The target is a thioredoxin-like fold domain-containing protein from a Dehalococcoidia bacterium.

Target sequence: MAQRELYLYVVDGCETCQRARARLESCKTIAARGTLVVRSLSEPSTKRPAALVGVPSVMLEGEIIAMGTPDCCAVGALLAAMDRE

Starting nanobody binder, numbered sequentially along the chain: QVQLVESGGGSVQAGGSLRLSCVASGDTSSIHNMGWFRQAPGKEREGVAALIVSGGSTYYADSVKGRFTVSLDNAKNTVYLQMNSLKPEDTALYYCAALVFRPRASSGRRFRRYWGQGTQVTVSA

Every structure and outcome below is a computational prediction about the interface, and none comes from an experiment.

## Trial 1

The binder mutations His32Tyr, Leu99Phe and Arg113Lys are predicted to weaken binding greatly. In CDR1, His32 hydrogen-bonds to the backbone of target Ile65; tyrosine bonds to that of Ile64 instead and reaches Leu78. In CDR3, Phe99 gives up leucine's contact with target Glu63, while Lys113 keeps the salt bridge to it. The pose shifts, and binder Asn33 and Tyr59 lose their hydrogen bonds to the target backbone, suggesting that the larger rings fit poorly.

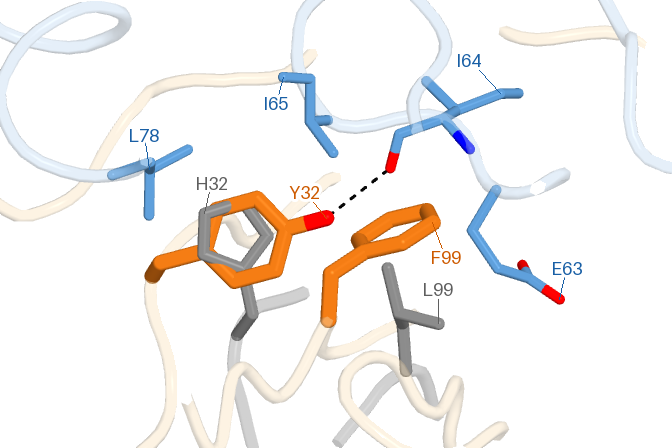
His32Tyr and Leu99Phe near target Glu63, Ile64, Ile65 and Leu78, with old side chains in gray, new ones in orange and target residues in blue. In every panel, a dashed line is a polar contact in that particular model; the text counts only contacts that most of the models share.

## Trial 2

Pro103Val and Arg110Phe, both in CDR3, leave the modelled interaction essentially unchanged. Residue 103 moves from target Ala81 to Glu85. Arg110 forms a salt bridge with target Glu61 but lies near the like-charged Arg4; phenylalanine has neither interaction, bonds to Glu61 through its backbone and rests against Met82 and Glu85. Gains and losses may cancel, and the starting design remains the parent.

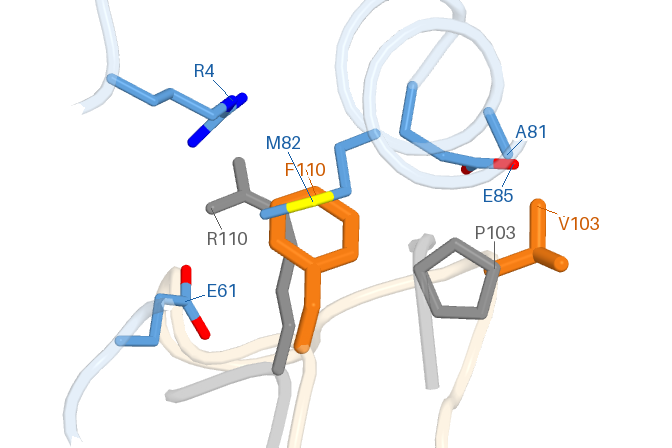
Arg110Phe and Pro103Val with target Arg4, Glu61, Ala81, Met82 and Glu85.

## Trial 3

With Phe111Trp and Arg113Ser, the binder underperforms in silico by a wide margin. Phe111 in CDR3 nestles among target Leu60, Glu61, Glu63, Ile65 and Leu78. Tryptophan adds a hydrogen bond to Glu61 but loses Leu60, while Ser113 reduces the salt bridge with target Glu63 to a hydrogen bond. Poorer ring fit, lost charge pairing or both could be responsible.

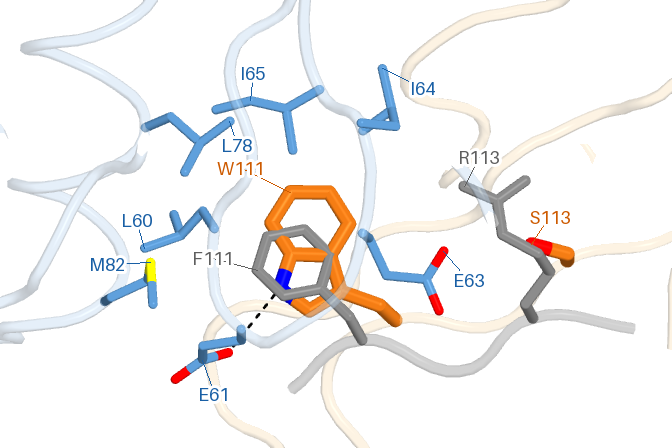
Phe111Trp and Arg113Ser with target Leu60, Glu61, Glu63, Ile65 and Leu78.

## Trial 4

The modelled interaction gets weaker with His32Arg and Arg113Lys. Arg32 finds no lasting partner, so histidine's contact and backbone hydrogen bond with target Ile65 disappear. Lys113 still pairs with target Glu63. The visible loss is therefore at position 32, although a cost from lysine cannot be excluded.

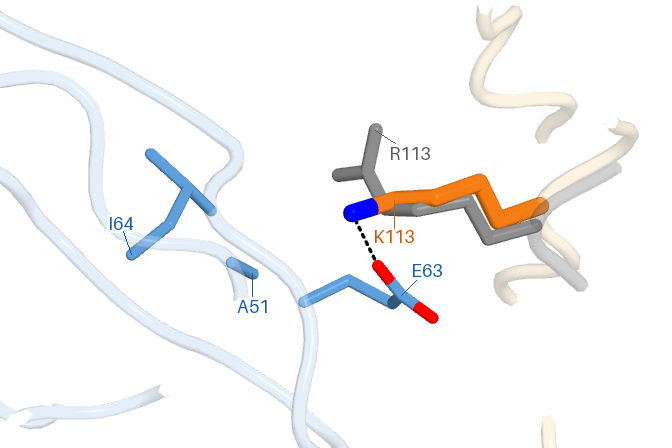
Arg113Lys beside target Ala51, Glu63 and Ile64.

## Trial 5

Asn33Ala in CDR1 and Ile52Tyr in CDR2 are predicted to impair binding. Alanine cannot reproduce asparagine's side-chain hydrogen bond to the backbone of target Ile64. Tyr52 lies against target Ile65 and Ala66, where isoleucine made only glancing contact nearby, but binder Ala50 loses its contact with target Met67 and Tyr59 its hydrogen bond there. The added bulk may unsettle its neighbours.

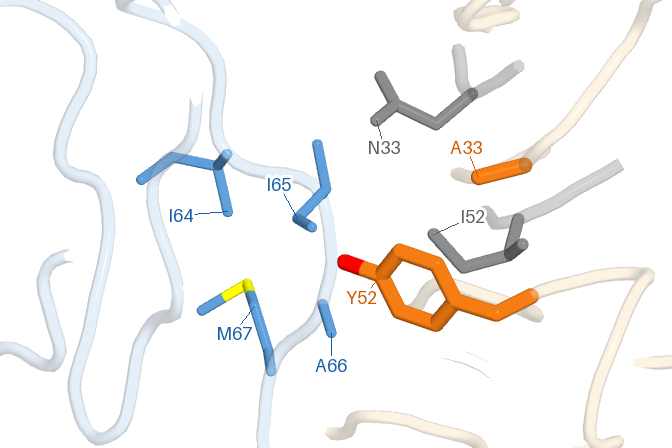
Ile52Tyr and Asn33Ala along target Ile64, Ile65, Ala66 and Met67.

## Trial 6

Combining Phe101Asn, Pro103Leu and Arg113Lys is predicted to impair binding severely. Phe101 in CDR3 covers Leu78, Ala81 and Met82 on a target helix, whereas asparagine only grazes Leu78. Leu103 leaves target Ala81, and although Lys113 retains its salt bridge, binder Phe111 loses contact with target Glu63. Uncovering the nonpolar helix face with nothing in return is a plausible cost.

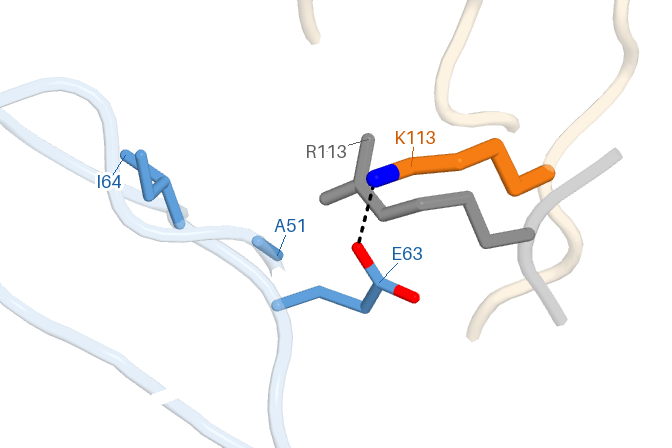
Arg113Lys with target Ala51, Glu63 and Ile64.

## Trial 7

The Arg110Tyr and Arg113Thr variant substantially underperforms in silico. Tyr110 stays against target Glu61 and Met82, and Thr113 hydrogen-bonds to Glu63, but neither can form the salt bridge that arginine did. Binder Phe111 also slips off target Glu61 and Leu78. An aromatic residue at 110 was tolerated in trial 2, so suspicion falls more on position 113.

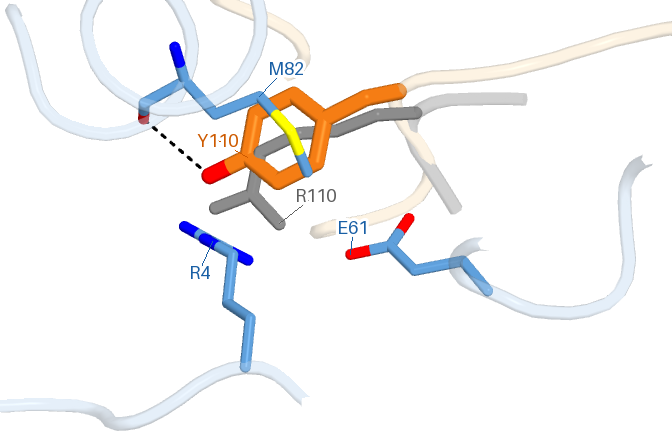
Arg110Tyr with target Arg4, Glu61 and Met82.

## Trial 8

Tyr59Met with Arg110Tyr is predicted to strengthen binding. In CDR2, Tyr59 touches target Met67 and Gly68 and hydrogen-bonds to the Met67 backbone. Flexible methionine gives up that bond but keeps Met67 and spreads along the largely nonpolar target loop of Val53, Gly54, Val55 and Pro56. Tyr110 hydrogen-bonds to the backbone of target Met82 and removes the positive charge near Arg4. Either mutation may contribute, and both pass into the new parent.

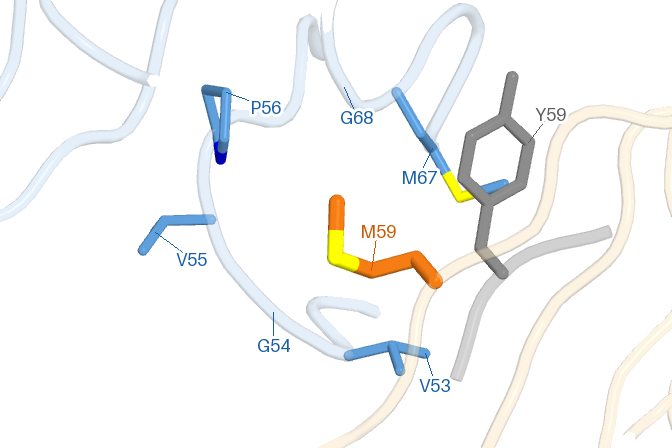
Tyr59Met with the target loop from Val53 to Pro56, and with Met67 and Gly68.

## Trial 9

Met59Tyr, Phe101Tyr and Tyr110Arg make the modelled interaction much weaker. Tyr59 regains its hydrogen bond to target Met67 but abandons the Val53 loop. Arg110 forms salt bridges with target Glu61 and Glu85, again close to Arg4, while Tyr101 touches Leu78 and Met82 as phenylalanine did. The restored polar contacts apparently do not compensate for what the reversions remove, though the added hydroxyl at 101 may also matter.

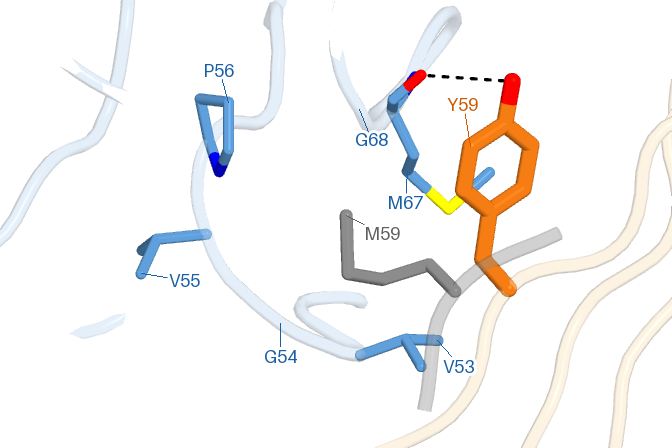
Met59Tyr with target Val53 to Pro56, Met67 and Gly68.

## Trial 10

A binder carrying Leu99Val, Phe101Lys and Pro103Phe outperforms the parent in silico. The mutated residues' own contacts do not explain this: Val99 touches target Glu63 as leucine did, and Lys101 and Phe103 have no stable partners, leaving behind target Leu78, Met82 and Ala81. However, the backbones of binder Tyr110 and Phe111 now hydrogen-bond to target Glu61, and Tyr110 reaches Glu85, so CDR3 may settle more favorably. All three mutations are carried forward.

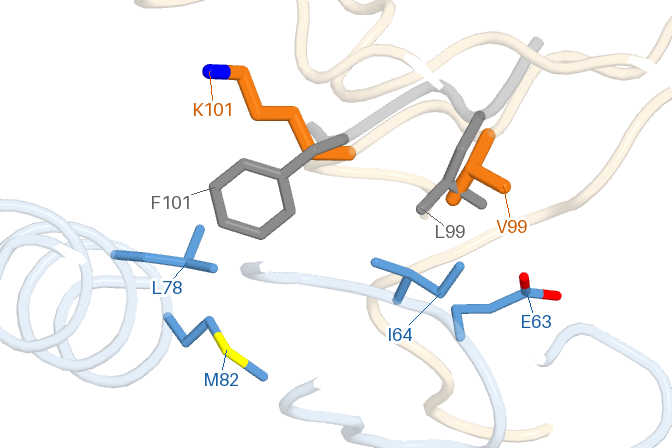
Leu99Val and Phe101Lys near target Glu63, Ile64, Leu78 and Met82.

## Trial 11

Ile52Phe and Tyr110Leu are predicted to weaken binding sharply. Phe52 extends from target Met67 along Ile64, Ile65 and Ala66, but binder Ala50 loses target Val53 and Met67, and binder Met59 loses Pro56. As in trial 5, a ring at 52 seems to gain contact at its neighbours' expense. Leu110 keeps target Met82 and the backbone bond to Glu61, but trades Leu78 and Glu85 for contact with Arg4.

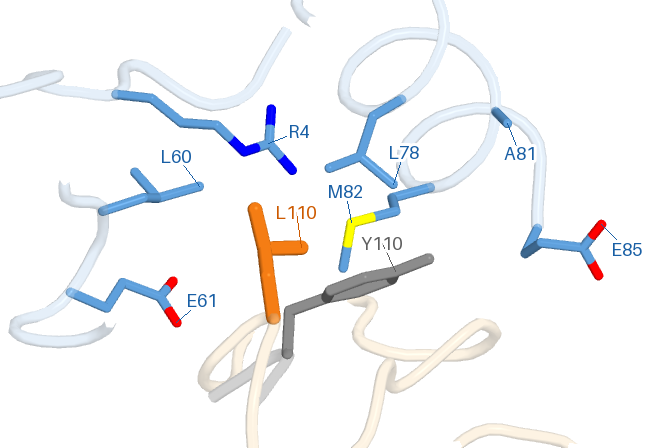
Tyr110Leu with target Arg4, Glu61, Leu78, Met82 and Glu85.

## Trial 12

The modelled interaction gets far weaker with Tyr110Met, Phe111Ile and Arg113Glu. No reliable binding arrangement emerges, so the new contacts cannot be described. The mutations remove the rings that cover target Leu78 and Met82 and put a negative charge where arginine paired with target Glu63. Repulsion and lost nonpolar contact are both reasonable explanations.

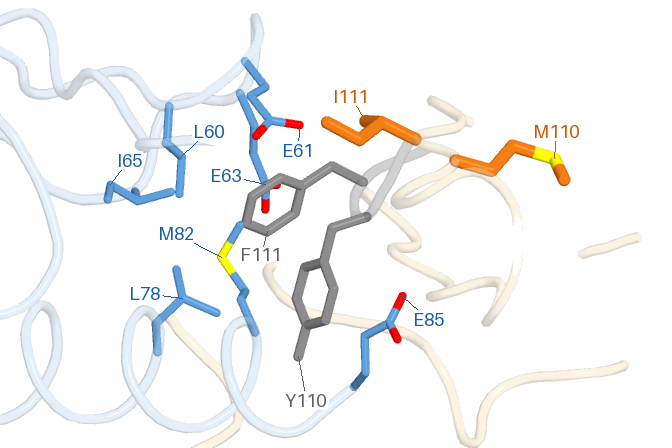
Phe111Ile and Tyr110Met with target Leu60, Glu61, Ile65, Leu78, Met82 and Glu85.

## Trial 13

Ser30Arg in CDR1 and Ser57Thr in CDR2 are predicted to improve binding. Ser30 has no regular partner, whereas the long, positive arginine forms a salt bridge with target Glu85. Thr57, with its extra methyl group, turns a marginal contact with target Met67 into a firm one. Binder Phe103 and Tyr110 also gain interactions with target Glu85. Both mutations appear to extend the interface without disrupting it, and this variant becomes the parent.

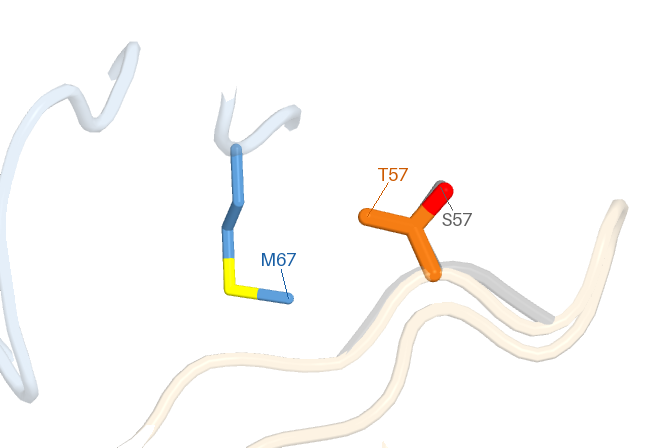
Ser57Thr beside target Met67.

## Trial 14

With Met59Tyr and Arg113Asn, the design heavily underperforms in silico. Its placement on the target is too uncertain to assign contacts. In the parent, Met59 lines the target loop from Val53 to Pro56 and Arg113 pairs with target Glu63. Tyrosine did not cover that loop in earlier models, and asparagine has no charge, so separate anchors may fail together.

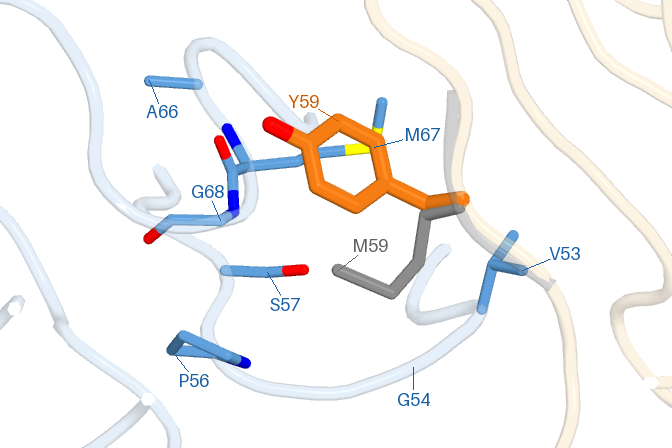
Met59Tyr, with the variant laid onto the parent's pose, near target Val53, Gly54, Pro56 and Met67.

## Trial 15

Lys101Tyr and Arg109Glu are predicted to weaken binding. Lys101 touches target Leu78 in the current parent, but tyrosine makes no consistent contact. Arg109 in CDR3 lies against target Glu61 and hydrogen-bonds to its backbone, whereas glutamate hardly reaches it, perhaps because of charge repulsion. Binder Tyr110 and Phe111 also lose their backbone bonds to target Glu61, and Tyr110 its bond to Glu85.

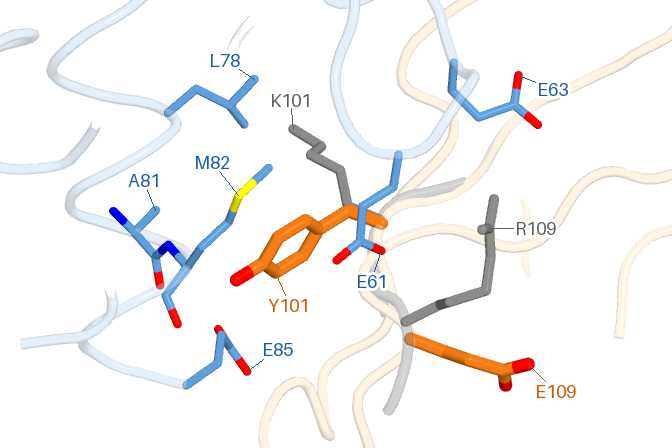
Lys101Tyr and Arg109Glu with target Glu61, Leu78, Met82 and Glu85.

## Trial 16

Together, Met59Phe, Arg102His and Tyr110His are predicted to impair binding markedly. Phe59 keeps target Gly54, Val55 and Met67 but misses Val53 and Pro56, suggesting that a rigid ring follows this loop less well than methionine. His110 adds a hydrogen bond to target Glu61 but loses Glu85, which binder residue 102 also stops brushing. Binder His32, Ala50 and Thr57 lose contacts too.

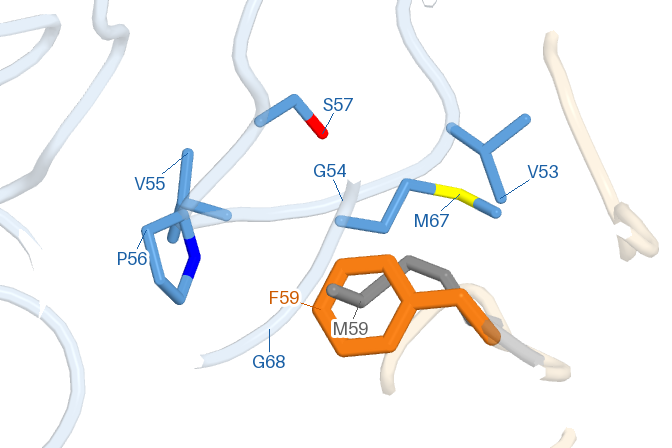
Met59Phe with target Val53 to Pro56 and Met67.

## Trial 17

Lys101Ile, Arg104Ser and Phe111Trp leave the modelled interaction much weaker. Ile101 preserves contact with target Leu78, and Ser104 forfeits only a faint one with Glu85. Trp111 loses target Leu60, as in trial 3, and this time also Glu61. The backbone bond from binder Tyr110 to target Glu61 and the salt bridge from binder Arg30 to Glu85 vanish as well. Tryptophan may be too large here, though it is never tested alone.

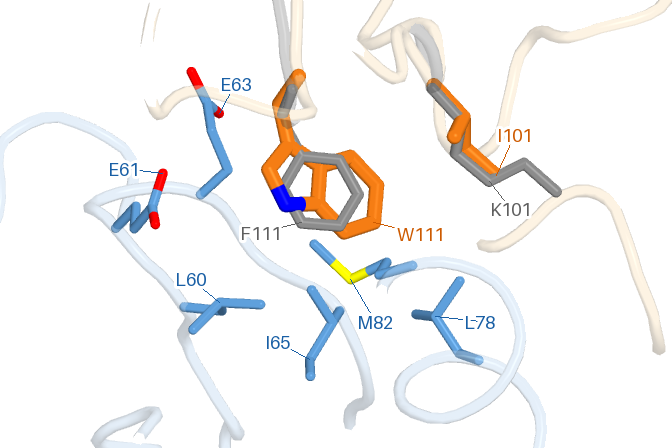
Phe111Trp and Lys101Ile with target Leu60, Glu61, Ile65, Leu78 and Met82.

## Trial 18

The His32Phe and Tyr110Trp variant underperforms in silico. Both rings keep their predecessors' nonpolar contacts, Phe32 with target Ile65 and Trp110 with Met82. Yet the hydrogen bond from residue 32 to the target Ile65 backbone is lost, as is that from residue 110 to Glu85, and binder Arg30 no longer pairs with Glu85. The polar groups of histidine and tyrosine seem to matter alongside their rings.

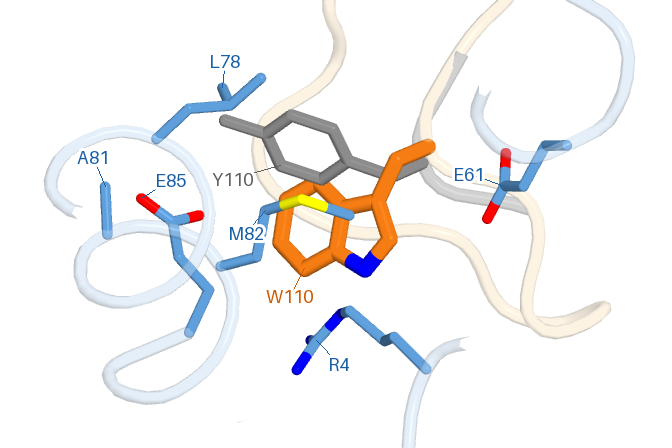
Tyr110Trp with target Arg4, Glu61, Met82 and Glu85.

## Trial 19

Reverting to starting residues through Val99Leu and Tyr110Arg is predicted to weaken binding considerably. Leu99 touches target Glu63 just as valine does. Arg110 recovers the salt bridge with target Glu61, but again sits near Arg4 and gives up Glu85. Binder Arg30 loses its salt bridge, and binder Phe111 loses contact with target Glu61 and Glu63. The recovered charge pair appears insufficient to offset these changes.

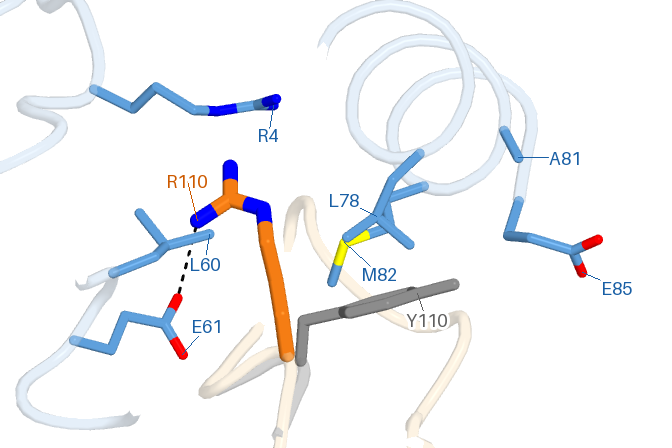
Tyr110Arg with target Arg4, Glu61, Met82 and Glu85.

## Final design and interface preferences

The best design is that of trial 13, carrying Ser30Arg, Ser57Thr, Tyr59Met, Leu99Val, Phe101Lys, Pro103Phe and Arg110Tyr. It is predicted to bind far more strongly than the starting nanobody, and its interface is modelled with confidence.

Final sequence: QVQLVESGGGSVQAGGSLRLSCVASGDTSRIHNMGWFRQAPGKEREGVAALIVSGGTTMYADSVKGRFTVSLDNAKNTVYLQMNSLKPEDTALYYCAAVVKRFRASSGRYFRRYWGQGTQVTVSA

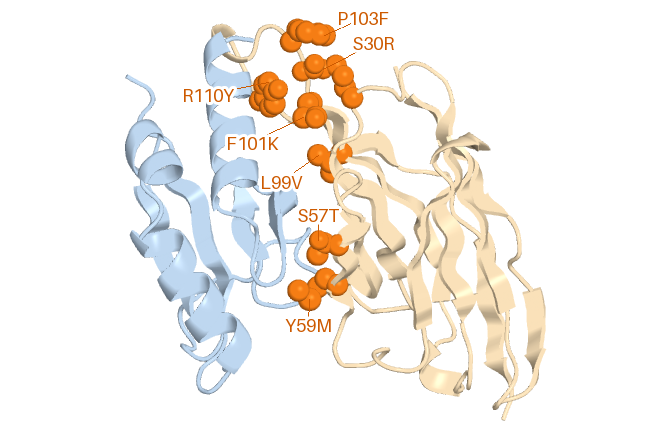
The whole final complex, with the target in pale blue, the binder in pale orange and side chains that differ from the start as orange spheres.

Because every trial combines mutations, preferences at individual positions are inferences. On the target's nonpolar surfaces, the predictions favor a close fit over bulk. Flexible methionine at binder position 59 follows the Val53 to Pro56 loop, while Ala50, Ile52 and Thr57 surround target Met67. Phenylalanine at 111 suits the patch formed by target Leu60, Ile65, Leu78 and Met82. Along the target strand, the predictions favor hydrogen-bonding side chains: binder His32 for the backbone of Ile65 and Asn33 for that of Ile64.

For the target's glutamates, the predictions favor arginine at binder positions 113, 30 and 109, facing Glu63, Glu85 and Glu61 respectively. Every variant that replaces Arg113 underperforms in silico, even with lysine. At 110, which lies near target Arg4, they favor neutral tyrosine, covering Met82 and hydrogen-bonding to Glu85. Binder Val99, Lys101 and Phe103 are favored as a set, possibly for how they position CDR3.

The predictions argue against aromatic rings at binder positions 52 and 59, tryptophan at 111, negative charge at 109 or 113, and any gain in local contact that costs the hydrogen bonds to the target strand or Glu61.